Fitting a nanobody to an OsmC family protein

A leucine sits between a glutamate and a phenylalanine on one loop of the target, an OsmC family protein from Paenibacillaceae. This loop and a neighbouring acidic stretch form most of the site addressed by a 117-residue nanobody.

Target sequence: MAIKWLDRRYVVNHPDGSAWGTEASTAWTPIELMEASLGLCVAKSLNLAMAQDGIEADRFDVSVSSAKATSGAPRLANMELKVELPELFDPDYRDKLLQHASRICTIGNTLKKGSEIEYESA

Starting nanobody: QVQLQESGGGLVEAGGSLRLSCLGSGLGDSFYIAGWFRQAPGKEREFVASIFLKTGIINYADSVKGRFTISRDNAKNTVYLQMSSLKPEDTAVYYCAGVDRGLEIVWGQGTQVTVSS

All structures and binding effects described here are computed predictions, not experimental measurements. Nanobody residues are numbered sequentially, without an antibody numbering scheme.

The leucine is target L88. At the start, nanobody I33, F37 and V99 lie against it, while L103 and I105 cover the nearby target P86. Along the acidic stretch, nanobody Y32 and R101 hydrogen-bond to the backbone of target E56 and D58, respectively. Each candidate mutates the nanobody and is compared with the working design, the best so far.

The first candidate, A97G+G98L+R101I, gives a large predicted loss. All three positions lie in CDR3, where A97 and G98 only graze target L88 and R101 pairs its backbone with target D58. The mutant has no reliable pose, so the damage cannot be traced to one mutation. The starting nanobody remains the working design.

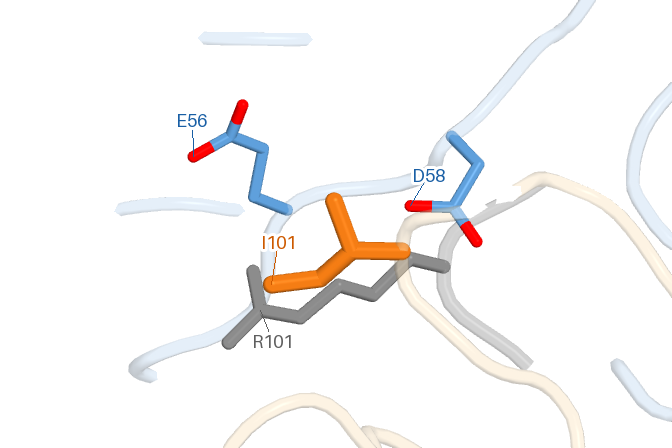
R101I beside target E56 and D58, with the old side chain in gray, the new one in orange and target residues in blue. Here and below, any dashes link polar atoms that lie close in one sampled model; the description keeps to bonds found in a majority of the models.

With Y32N+K54R+I105D, computed binding goes up. In CDR1, N32 keeps the tyrosine's hydrogen bond to the target E56 backbone. In CDR2, K54 scarcely reaches the target, whereas R54 bonds to the backbone of target G54 and forms a salt bridge with E56. In CDR3, D105 adds hydrogen bonds to the backbone of target E87 and L88, though it brings like charge near E87. Nanobody R101 also gains a salt bridge with E56. The added polar contacts may explain the gain, but no single mutation can take the credit. All three enter the working design.

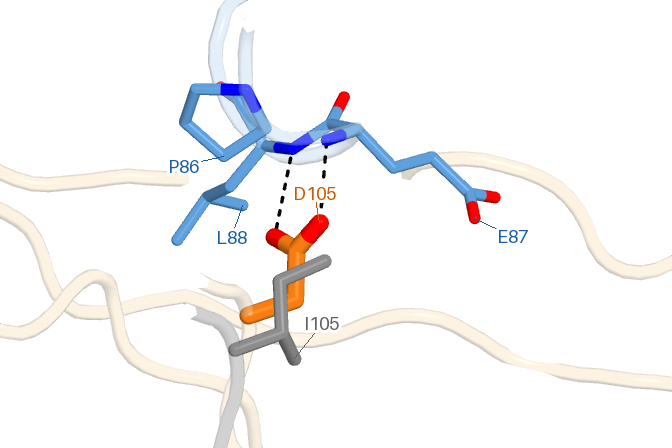
I105D beside target P86, E87 and L88.

I33A, in CDR1, ranks better. The isoleucine touches target I55, L88 and F89, while alanine only brushes L88. Meanwhile, nanobody S50 comes to rest on L88 and F52 on F89. Removing bulk probably lets the surrounding surface settle onto the target's hydrophobic loop. A33 is carried forward.

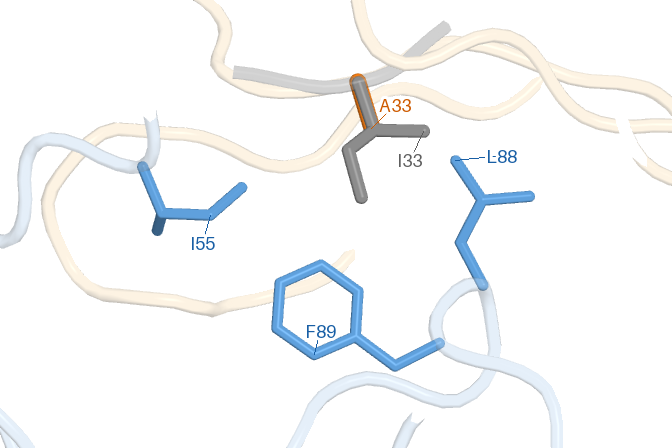
I33A with target I55, L88 and F89.

Predicted binding is improved by V99L. This CDR3 side chain keeps target P86 and F89 but gives up L88, as does nanobody S50. Elsewhere, nanobody F47 meets target D90, and F52 and T55 engage target D53, T55 through a hydrogen bond to its backbone. Leucine branches farther from the main chain than valine, which may seat the whole nanobody more comfortably. L99 joins the working design.

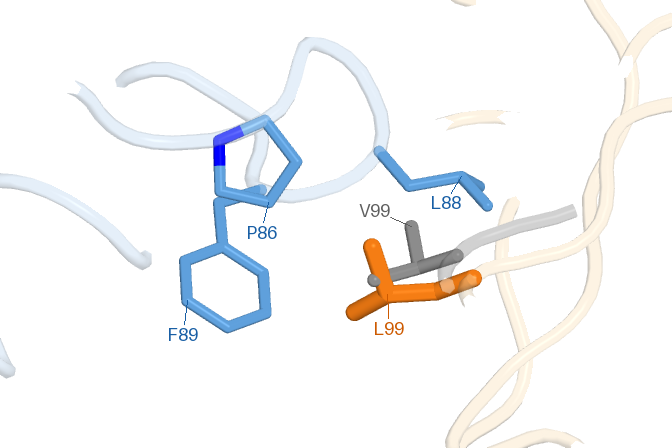
V99L with target P86, L88 and F89.

At the same position, L99I is expected to hurt. Isoleucine restores the contacts of residue 99 and nanobody S50 with target L88, while nanobody A97 loses its own. Valine and isoleucine both branch at the beta carbon and both rank below leucine, suggesting that shape matters here as well as hydrophobicity. L99 stays.

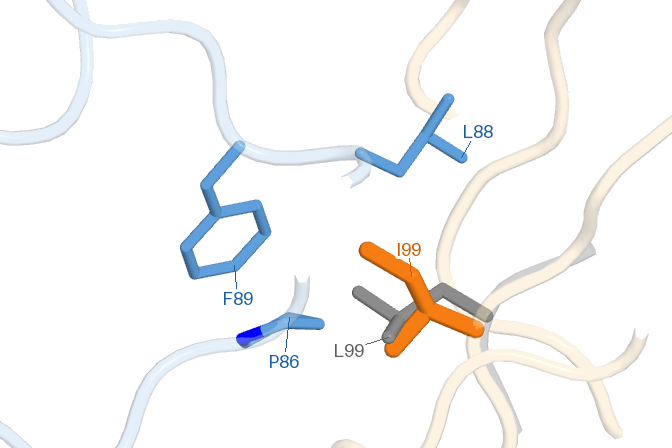
L99I with target P86, L88 and F89.

N32H+T55S+R101N ranks far worse and is dropped. Nanobody H32 and S55 preserve their predecessors' contacts. N101 keeps the backbone pairing with target D58 but loses the arginine's salt bridges to E56 and D58, and nanobody R54 no longer rests on E56. Lost charge pairing is a plausible cause, although the mutations are not separated.

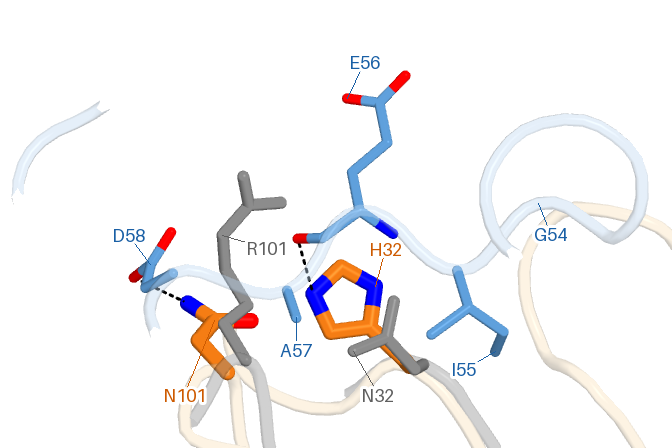
R101N and N32H along target G54, I55, E56, A57 and D58.

Computed binding goes down with R54F. Phenylalanine lies against target G54 but cannot donate the arginine's hydrogen bond to its backbone, and the contact with E56 disappears. Nanobody R101 also loses its salt bridge with D58. This polar edge seems to suit a charged donor better than a ring, and R54 is retained.

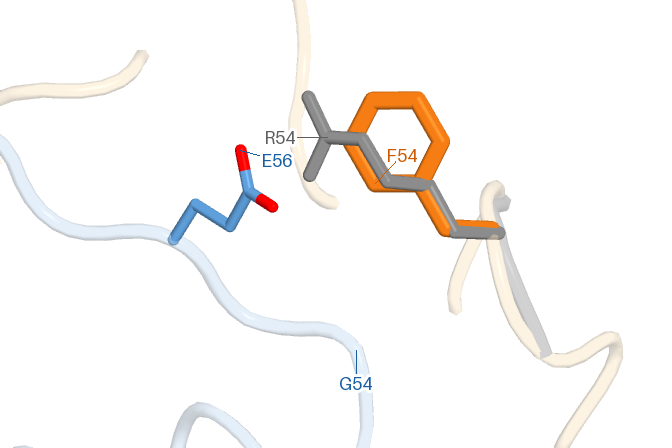
R54F near target G54 and E56.

A34F leaves predicted binding essentially unchanged. Both residues at this CDR1 position hardly touch target L88, so the ring probably points away from the interface. Nanobody A97 slips off L88 at no evident cost. The working design keeps alanine.

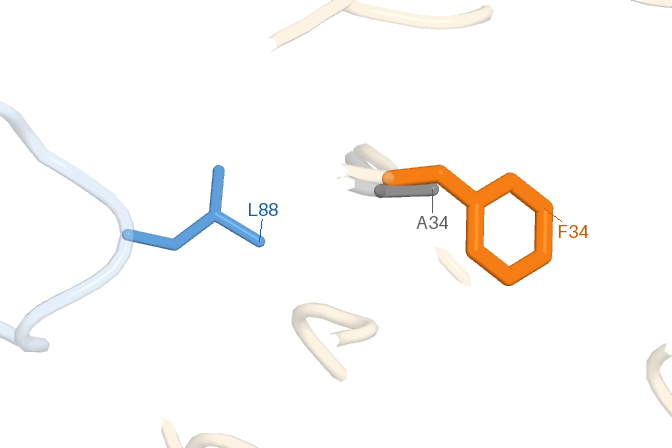
A34F near target L88.

The combination A33M+R54K+T55I brings a predicted loss. M33 reaches target I55, L88 and F89, but nanobody F52 loses F89, recalling the arrangement with I33. Nanobody K54 forms a salt bridge with target E56, yet it and nanobody I55 forfeit the hydrogen bonds to the backbone of target G54 and D53. Nanobody I57 and L103 also lose contacts. Crowding, lost hydrogen bonds or both could be responsible, and none of the mutations is kept.

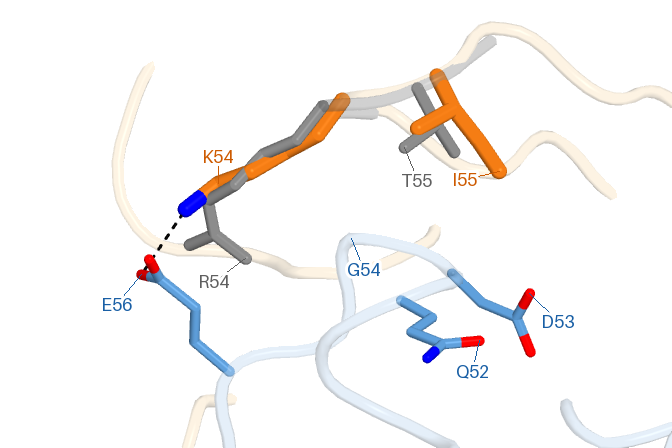
R54K and T55I beside target Q52, D53, G54 and E56.

For G35S, the predicted loss is large. Glycine at this CDR1 position barely meets target L88. Serine presses against it, and nanobody A33 gains contact with L88 as A97 loses it. These shifts alone do not explain so large an effect. Possibly there is no room for a side chain, or the hydroxyl is poorly accommodated beside leucine. G35 stays.

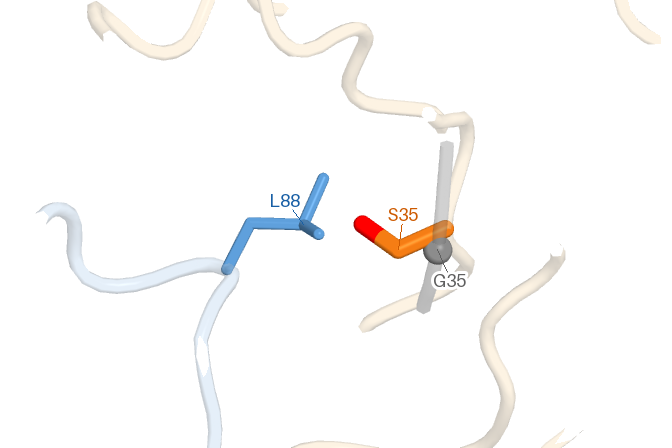
G35S next to target L88.

R101D ranks worse. The backbone pairing with target D58 survives, but the salt bridges to E56 and D58 vanish and the new carboxylate sits close to that of D58. Because this mutation is made alone, it supports the inference that the arginine's charge contributes beyond its backbone contact. R101 is retained.

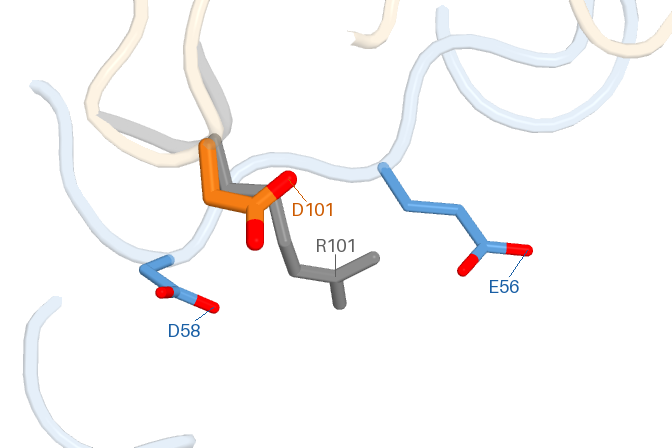
R101D beside target E56 and D58.

Computed binding falls sharply with S50W+R101K+G102Y. In the working design, S50 in CDR2 and G102 in CDR3 just skim target L88 and R59, respectively. No dependable pose emerges for the mutant. Lysine preserves the charge at 101, so the added aromatic bulk is suspect, but the cause is unresolved. The candidate is discarded.

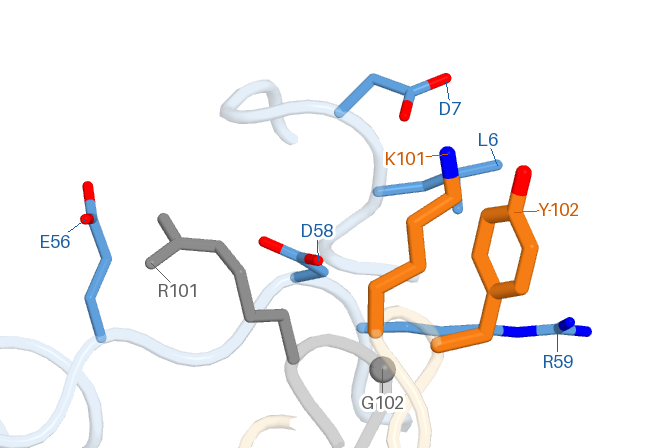
R101K and G102Y with target L6, D7, E56, D58 and R59.

D105V ranks about the same. Valine makes only faint contact with target P86, E87 and L88, and nanobody F52 and A97 lose F89 and L88, respectively. The aspartate's hydrogen bonds are gone, but so is its repulsion with E87, and these effects may cancel. D105 remains.

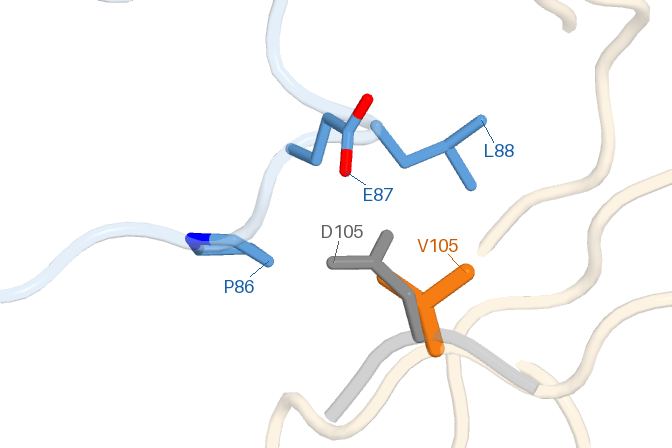
D105V beside target P86, E87 and L88.

Restoring the original residue with D105I makes no appreciable predicted difference. Isoleucine leans on target E87 and L88 without the hydrogen bonds or the like charge, while nanobody A97 loses L88 and L103 loses target M50. The position appears tolerant, which hints that the earlier gain from Y32N+K54R+I105D owed more to its other mutations. The working design is unchanged.

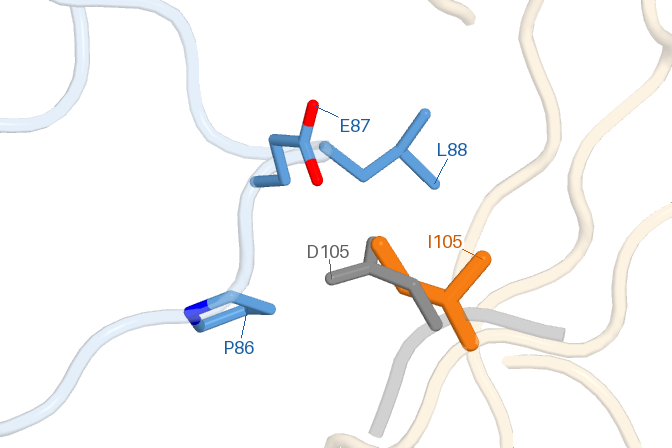
D105I beside target P86, E87 and L88.

A34L+N59D+L99Y produces a large predicted loss, and the mutant cannot be placed with confidence. Position 34 tolerates phenylalanine, so the other mutations are likelier causes. Nanobody N59, in CDR2, lies against target D90, where aspartate would add like charge, and tyrosine may overfill the space L99 occupies against target P86 and F89. All three are set aside.

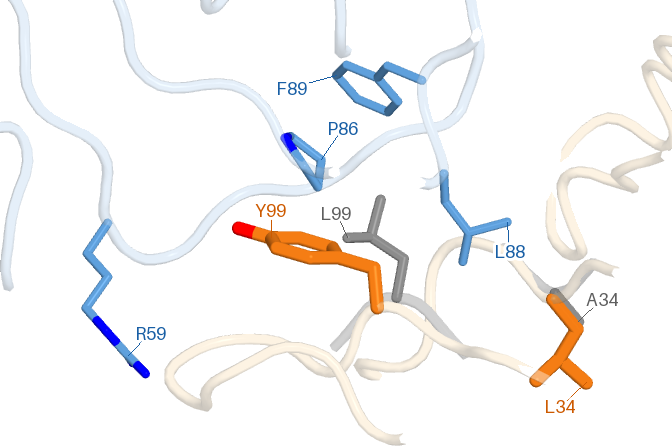
L99Y and A34L, laid onto the working design's pose, with target R59, P86, L88 and F89.

R54D greatly reduces predicted binding. Arginine bonds to the target G54 backbone and lies along E56, whereas aspartate holds no stable contact with the target. It is short, cannot donate that hydrogen bond and is probably repelled by the acidic stretch, which would explain a heavier penalty than phenylalanine incurs. R54 stays.

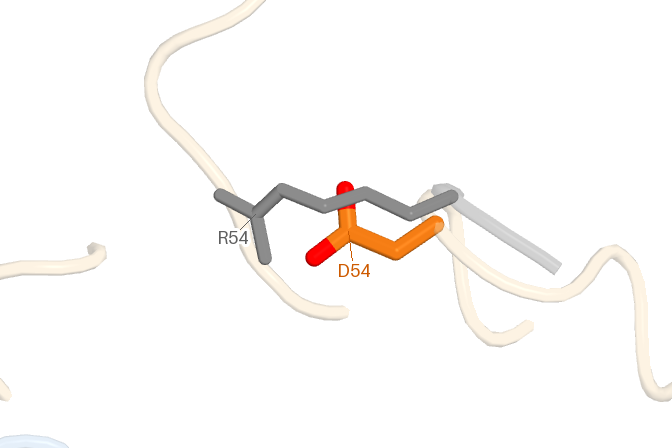
R54D, with the old nanobody laid onto the new pose and no target residue close enough to be drawn.

The best design overall carries Y32N+I33A+K54R+V99L+I105D. Its predicted binding is far better than that of the starting nanobody, and its interface is modelled with confidence.

Final nanobody: QVQLQESGGGLVEAGGSLRLSCLGSGLGDSFNAAGWFRQAPGKEREFVASIFLRTGIINYADSVKGRFTISRDNAKNTVYLQMSSLKPEDTAVYYCAGLDRGLEDVWGQGTQVTVSS

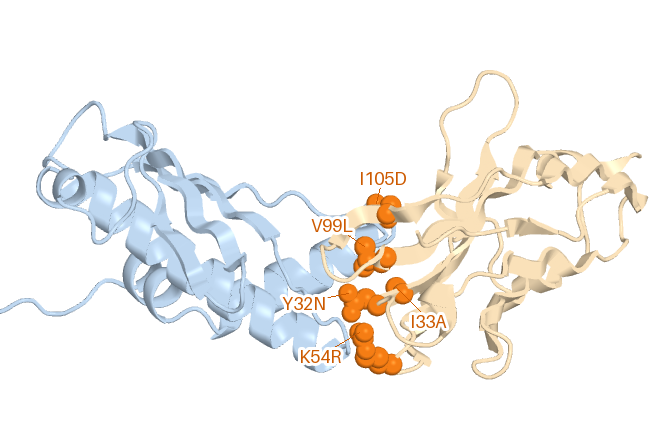
The final complex, with the target in pale blue, the nanobody in pale orange and the side chains that differ from the start as orange spheres.

On this target, the predictions favor a close hydrophobic fit around P86, L88 and F89, with positive charge facing E56 and D58. The fit is best with leucine at nanobody position 99, alanine at 33 and glycine at 35. It is supported by nanobody F37 on target E87 and L88, F52 on I55, F89 and Y93, and L103 on M50, F60 and P86, although these three positions are never varied. Along the acidic stretch, the predictions favor arginine at nanobody positions 54 and 101, with N32 and T55 hydrogen-bonding to the target backbone. Nanobody positions 34 and 105 allow some freedom. The changes to avoid are negative charge at 54 or 101, an aromatic ring at 54, beta branching at 99 and added bulk at 33 or 35.